Mutating a nanobody against Staphylothermus marinus Rpo4

The target is DNA-directed RNA polymerase subunit Rpo4 from Staphylothermus marinus.

Target sequence: MSRKPEFRVIETRLLSNPEALKLLSKAHSRIMEKEASAPFMIVKTLDYLKKFSKIDPDKAEEIRNILENYGLREESIVMLMNICPRNVDEARILLEYEERFIETKVVEEIVDKLKQYCRET

Starting nanobody, numbered sequentially along the chain: QVQLVESGGGLVQAGGSLRLSCAASERASLIDTMGWFRQAPGKEREFVAAINLIFGSTDYADSVKGRFTISRDNNKNTISLQMNSLKPEDTAVYYCAASYDVTRLKDPEDANHWGQGTQVTVSS

Computed backbone of the complex, before any changes:
Amino acid sequence: MSRKPEFRVIETRLLSNPEALKLLSKAHSRIMEKEASAPFMIVKTLDYLKKFSKIDPDKAEEIRNILENYGLREESIVMLMNICPRNVDEARILLEYEERFIETKVVEEIVDKLKQYCRET
Amino acid sequence: QVQLVESGGGLVQAGGSLRLSCAASERASLIDTMGWFRQAPGKEREFVAAINLIFGSTDYADSVKGRFTISRDNNKNTISLQMNSLKPEDTAVYYCAASYDVTRLKDPEDANHWGQGTQVTVSS
């Protein structure tokens, strides 16, 4: 890293693992254009994100937008994208954060949408 | 140091097929995307195909869709490009490219490493 960032934080946003992987991977590539190696913490974090991300980072925005259309809270969306629940029962555990009842048909739709993006580990 | 070694180029008649391979040396776990570019005499290097090594997603230039297939061998850090239905306009030096960016290898500037290139010549 050749330069210290000079900006202030206006807000923070929760990122799923695949979204974080996309951003950090781009940063890693830029570092490797100019340096022989990247900082240890970046490499270690990338190793984690590549191992545990279940959604292709290139498609993470697409599925996030789909989940947002269901009116879900950001926390629920991030947990759904990180965990990739395989059935309604698993999804309902992650949706407890919503503090409202979501119809089983809607939860089924959410799971079915996720299955199109989530990989097997 | 990451080194990219291409193989499989050569001379083929139009309508024929070739299979290119590119092996990445050590530190392949840090390379997230690999692909192929090509450069014909007097032209700029252009994108052909790329594959995401983590998730397996592929991308192709419009000019090669349906004819070329990029694939990976997870056990060997090797990608291949199966080139079918070859045309004289496919004649070029083909370059293997690698990127540390898991989501992008589309422009030459996206590549962190390049191979030496292998000549593909398609005769009429």
């Amino acid at each position: 890293m050749s330069r210290k960032p000079e900006f202030r934080v206006i807000e923070t946003r929760l990122l799923s693992n695949p979204e974080a992987l996309k951003l950090l991977s781009k940063a890693h590539s830029r570092i490797m254009e100019k340096e022989a190696s990247a900082p240890f913490m970046i490499v270690k974090t990338l190793d984690y994100l590549k191992k545990f991300s279940k959604i292709d980072p290139d498609k993470a925005e697409e599925i996030r937008n789909i989940l947002e259309n269901y009116g879900l809270r950001e926390e629920s969306i991030v947990m759904l994208m990180n965990i990739c629940p395989r059935n309604v029962d698993e999804a309902r555990i992650l949706l407890e954060y919503e503090e409202r009842f979501i119809e089983t048909k809607v939860v089924e739709e959410i799971v079915d949408k996720l299955k199109q993006y989530c990989r097997e580990t | 140091q990451v080194q990219l070694v291409e193989s499989g180029g050569g001379l083929v008649q139009a309508g024929g097929s070739l299979r290119l391979s590119c092996a990445a040396s050590e530190r392949a776990s840090l390379i997230d995307t690999m692909g192929w570019f090509r450069q014909a005499p007097g032209k700029e290097r252009e994108f052909v195909a790329a594959i995401n090594l983590i998730f397996g997603s592929t991308d192709y230039a419009d000019s090669v869709k349906g004819r070329f297939t990029i694939s990976r061998d997870n056990n060997k850090n090797t990608i291949s490009l199966q080139m079918n239905s070859l045309k004289p306009e496919d004649t070029a030096v083909y370059y293997c490219a690698a990127s540390y960016d898991v989501t992008r290898l589309k422009d030459p500037e996206d590549a962190n490493h390049w191979g030496q290139g292998t000549q593909v010549t398609v005769s009429s």

All structures and binding outcomes here are computed predictions rather than measurements.

Trial 1 applies S57G+D101F to the starting nanobody and is predicted to benefit binding. In CDR2, glycine gives up the serine's hydrogen bond to target D56. In CDR3, D101 rests only against target K26, while phenylalanine also reaches K22 and S25 on that helix. Binder R104 gains contact with target D58, and binder D110 a salt bridge to K26. The broader contact may help, but neither mutation is isolated. This becomes the current lead.

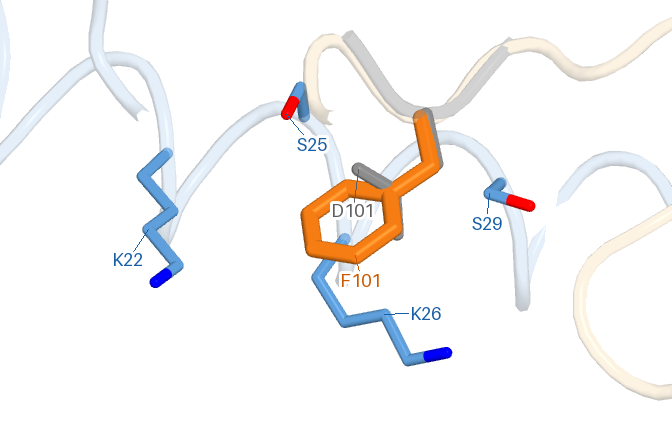
D101F near target K22, S25 and K26, with the old side chain gray, the new one orange and target residues blue. In every panel, a dashed line is a polar contact in that particular model; the text goes by what most predictions agree on, which may be fewer bonds.

Trial 2 examines F55W+F101D, and the predicted result is a large loss of binding relative to the current lead. F55, in CDR2, lies against target L21 and the patch formed by S53, I55, D56, P57 and R119. Tryptophan touches the same residues, so its contacts don't explain the drop. Position 101 retreats to K26 alone, and the R104 and D110 interactions with the target disappear. The variant is dropped.

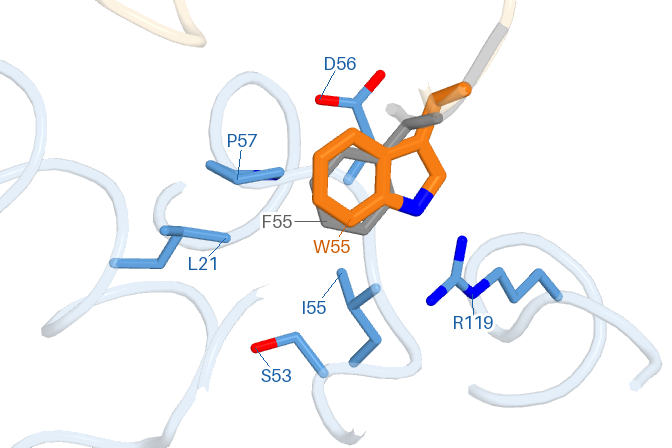
F55W with target L21, S53, I55, D56, P57 and R119.

Trial 3 tries D32M+F101D, and binding rises, per the model. In CDR1, methionine trades the aspartate's salt bridge with target K50 for plain contact, plausibly with the lysine's hydrocarbon stem. Binder S29 gains a backbone hydrogen bond to K50, and binder L30 reaches the hydrophobic target residues V43 and L46, suggesting a better-seated loop. The restored D101 forms a salt bridge with target K26, while binder R104 loses D58. Since F101D appears in both this trial and the previous one, that earlier loss probably owes much to W55. The current lead now carries S57G+D32M.

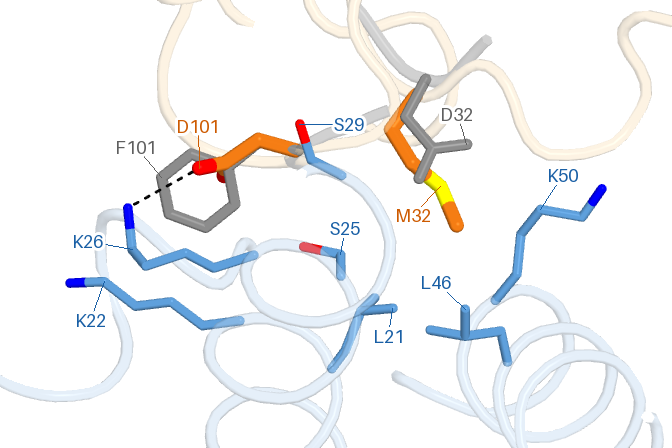
F101D and D32M with target L21, K22, S25, K26, L46 and K50.

In trial 4 we introduce S29V+F55L and see much looser predicted binding. Binder V29 only grazes target D47 and K50, and the backbone hydrogen bond to K50 passes to binder I31. Leucine at 55 keeps target I55, D56 and R119 but loses L21, S53 and P57, perhaps because it lacks the ring's reach. Binder M32 gains some hydrophobic contact, while CDR3 sheds contacts. Neither mutation is kept.

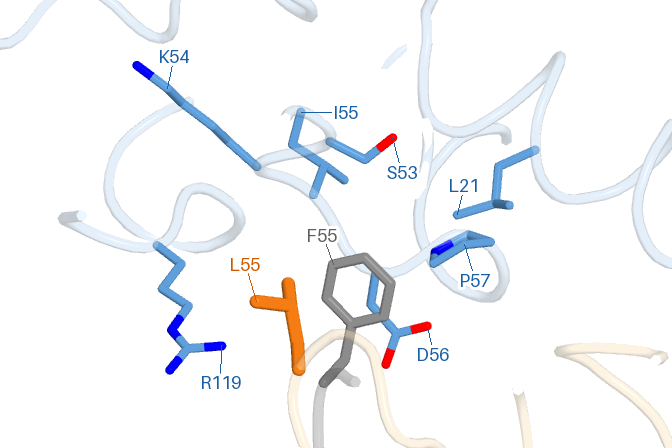
F55L with target L21, S53, I55, D56, P57 and R119.

Trial 5, L30F+N112H, is a large predicted loss for binding. Phenylalanine at 30 still meets target H28 and V43 but no longer L46, so leucine may suit that surface better. In CDR3, N112 hydrogen bonds to target S29, including its backbone. Histidine stays against S29 but bonds to E33 instead, apparently not enough to compensate for the combined changes. The current lead stands.

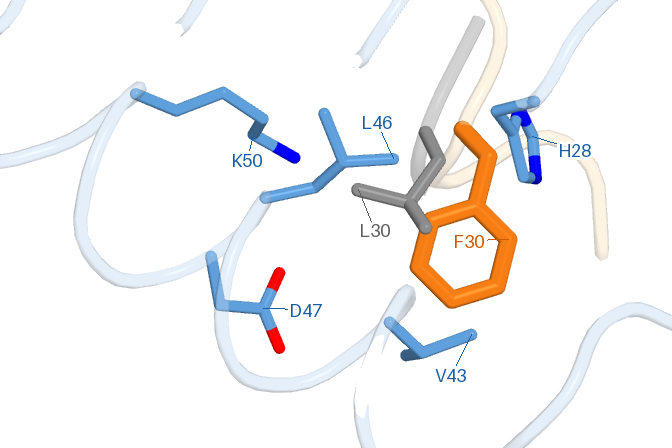
L30F with target H28, V43, L46, D47 and K50.

Trial 6 applies I54E+F55N, which is predicted to be strongly detrimental. Glutamate keeps the isoleucine's contact with target K50 and adds a salt bridge. Asparagine, however, leaves the F55 patch almost empty, just brushing target D56, and binder V102 loses target L21. The new charge pair seems a poor exchange for the buried ring, and both mutations are discarded.

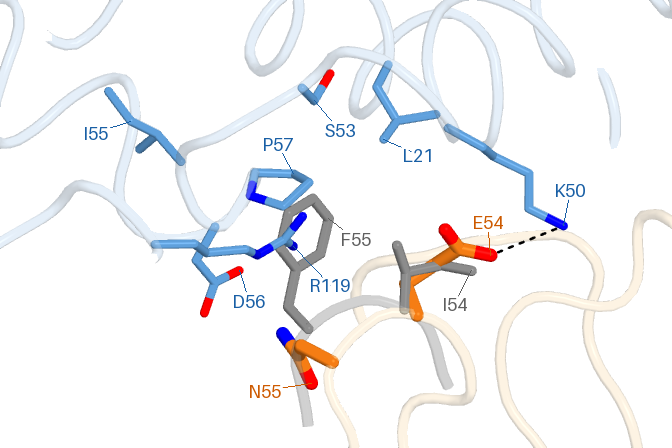
F55N and I54E with target L21, K50, S53, I55, D56, P57 and R119.

Trial 7 looks at I54W+F55Y, and predicted binding falls short of the current lead. Tryptophan stays on target K50 and makes a backbone hydrogen bond to R119. Tyrosine preserves the phenylalanine's contacts and adds a hydrogen bond to the backbone of target S53. These contacts don't account for the loss, though accommodating extra bulk or burying a hydroxyl could carry a cost. The pair is set aside.

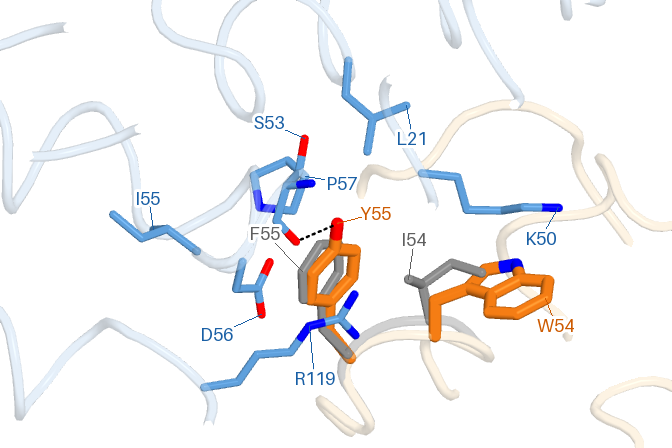
F55Y and I54W with target L21, K50, S53, I55, D56, P57 and R119.

Trial 8 tries N52L+I54L, and modelled binding drops. CDR2 position 52 is peripheral, with asparagine and leucine both only skimming target D56. L54 keeps target K50 and adds R119. In CDR3, though, V102 swaps target L21 for K22, and T103 loses P57 and D58. The CDR2 changes may disturb how the neighboring loop sits. Neither carries forward.

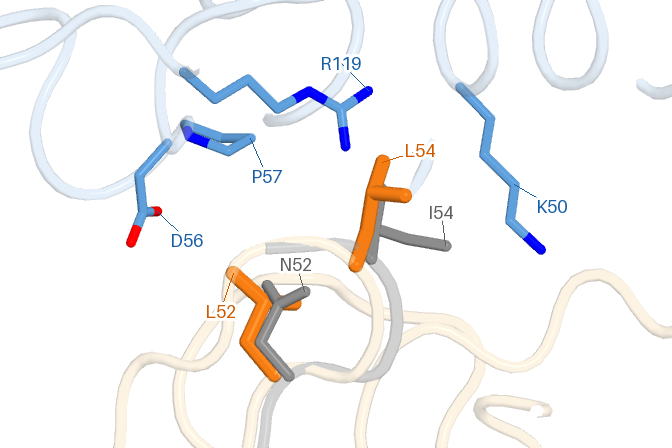
I54L and N52L with target K50, D56, P57 and R119.

If we introduce F55K+D110R in trial 9, we get far looser predicted binding. The model cannot place the nanobody reliably, so there are no new contacts to read. Lysine would replace the ring with a positive charge near target R119, and arginine reverses the charge of a CDR3 residue that only skirts target S29. Either could be unfavorable beside this lysine-rich surface. The current lead is unchanged.

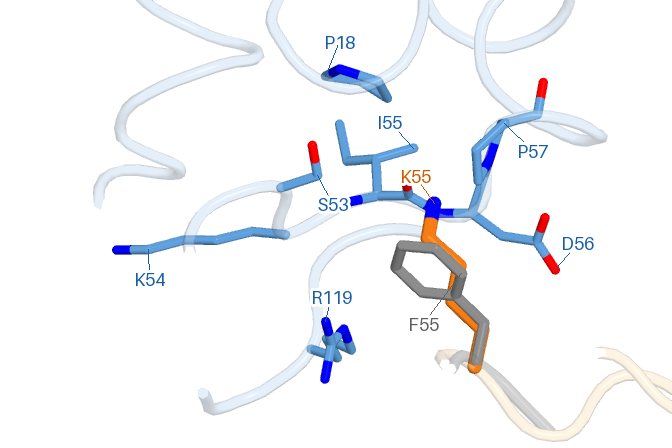
F55K, laid onto the earlier design's pose, with target S53, I55, D56, P57 and R119.

Trial 10, F55I+D101Y, is a large loss for predicted binding, again without a trustworthy binding geometry. Isoleucine is hydrophobic but shorter than phenylalanine and branched near the backbone, so it may cover the patch poorly. Tyrosine at 101 cannot make the salt bridge to target K26. Both explanations are tentative, and the variant is dropped.

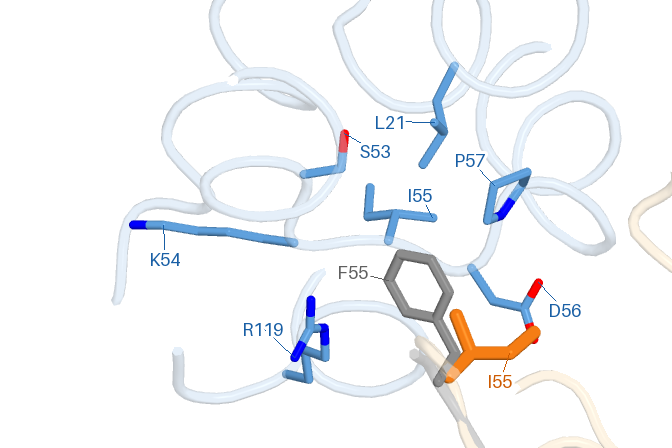
F55I, laid onto the earlier design's pose, with target L21, S53, I55, D56, P57 and R119.

Trial 11 applies N52H+I54M and is predicted to be detrimental. Histidine remains marginal, near target D58 rather than D56. Methionine keeps K50, reaches target L21 and makes a backbone hydrogen bond to R119. Meanwhile binder F55 loses L21 and S53, and T103 loses P57, so M54 may be gaining contact at its neighbor's expense. Neither mutation is retained.

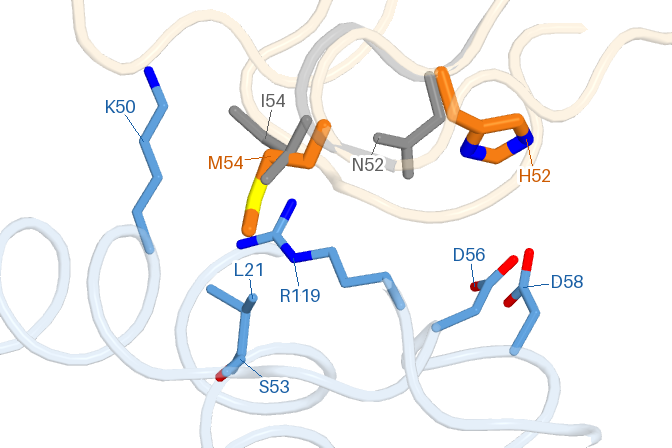
I54M and N52H with target L21, K50, S53, D56, D58 and R119.

Trial 12 examines F55T+D101N, with a predicted loss of binding against the current lead. Threonine holds only target D56 from the ring's patch. Asparagine still touches target K26 but, being neutral, gives up the salt bridge. Both changes plausibly cost something, although the contacts don't explain why this loss is milder than that of the F55L variant. The current lead stays.

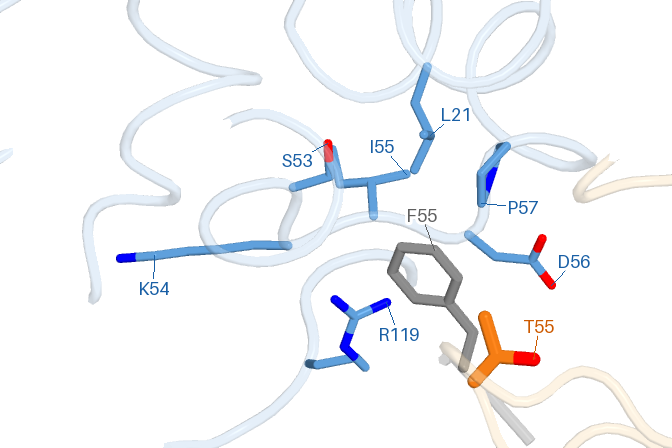
F55T with target L21, S53, I55, D56, P57 and R119.

Trial 13 tries S99Q+Y100T in CDR3, and binding drops sharply, per the model, with no dependable placement of the nanobody. In the current lead, S99 hardly reaches target S29, while Y100 lies across target H28, S29 and M32. Threonine is probably too small to cover that helix face, and glutamine may add crowding. The pair is discarded.

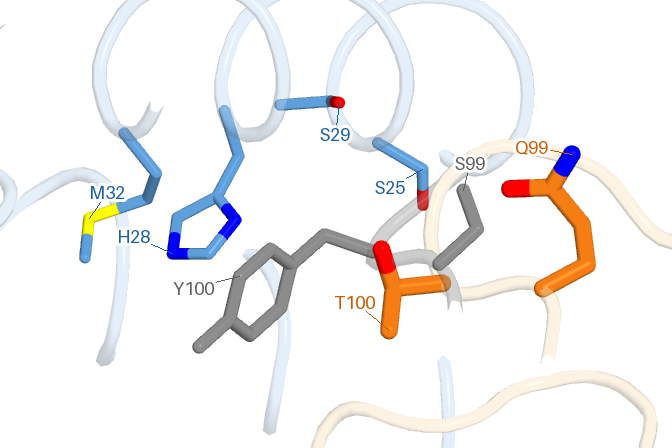
Y100T and S99Q with target S25, H28, S29 and M32.

In trial 14 we introduce V102W+N112S and see looser predicted binding. Tryptophan keeps the valine's contacts with target L21 and P57 and its backbone hydrogen bond to S25, and adds K22 and a hydrogen bond to D58. But binder F55 loses L21, and T103 loses P57 and D58, which suggests crowding. The shorter S112 also forfeits the hydrogen bonds to target S29. Neither mutation is kept.

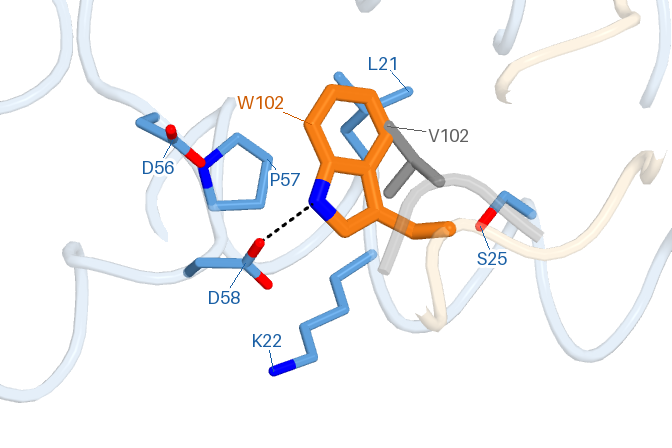
V102W with target L21, K22, S25, D56, P57 and D58.

Trial 15, Y100M+V102R, is a large predicted loss for binding, and the nanobody shifts on the target. M100 leaves the tyrosine's site and makes a backbone hydrogen bond to target K50. R102 leaves target L21, S25 and P57 to bond with S29. Binder L30 also comes away from target H28, V43 and L46. The original CDR3 pair probably helps fix the orientation, and the current lead remains.

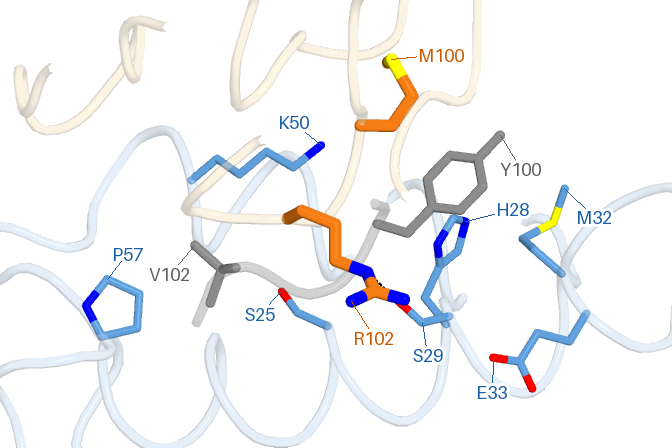
V102R and Y100M with target S25, H28, S29, M32, K50 and P57.

Trial 16 applies L30S+N52R and is predicted to be detrimental to binding. Serine, small and polar, gives up the leucine's close contact with target H28, V43 and L46. Arginine turns the peripheral position 52 into a salt bridge with target D58, which apparently does not make up for the lost hydrophobic contact. The variant is dropped.

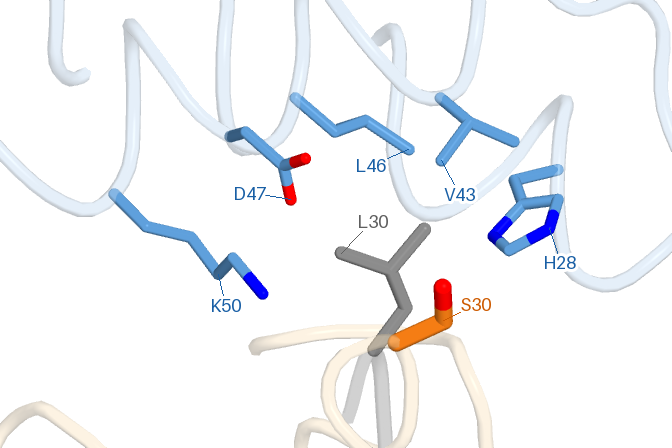
L30S with target H28, V43, L46, D47 and K50.

The best design overall comes from trial 3 and differs from the start by D32M+S57G. It is predicted to bind far better than the starting nanobody, and its modelled interface is confident.

Final sequence: QVQLVESGGGLVQAGGSLRLSCAASERASLIMTMGWFRQAPGKEREFVAAINLIFGGTDYADSVKGRFTISRDNNKNTISLQMNSLKPEDTAVYYCAASYDVTRLKDPEDANHWGQGTQVTVSS

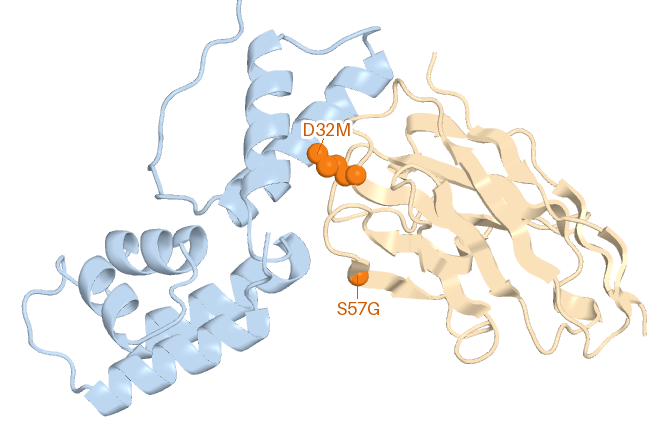
The final complex, with the target pale blue, the binder pale orange and the side chains that differ from the start as orange spheres.

Every trial changes a pair of residues, so the preferences at single positions are inferences. The predictions favor phenylalanine at binder position 55, against target L21, S53, I55, D56, P57 and R119, since every variant replacing it fares worse, even with another aromatic. In CDR3 they favor the ring of Y100 across target H28, S29 and M32, a compact hydrophobic V102 by L21, S25 and P57, and a small T103 by K22, P57 and D58. Polar support comes from binder D101 pairing with target K26 and N112 hydrogen bonding to target S29, though position 101 also appears to tolerate phenylalanine.

Around target K50, the predictions favor the uncharged binder residues M32 and I54, with a backbone hydrogen bond from binder S29 and with L30 on target H28, V43 and L46. Glycine at 57 is compatible with this arrangement. They disfavor shrinking the aromatics at 55 and 100, enlarging 54 or 102, and trading hydrophobic contact for an extra salt bridge or hydrogen bond.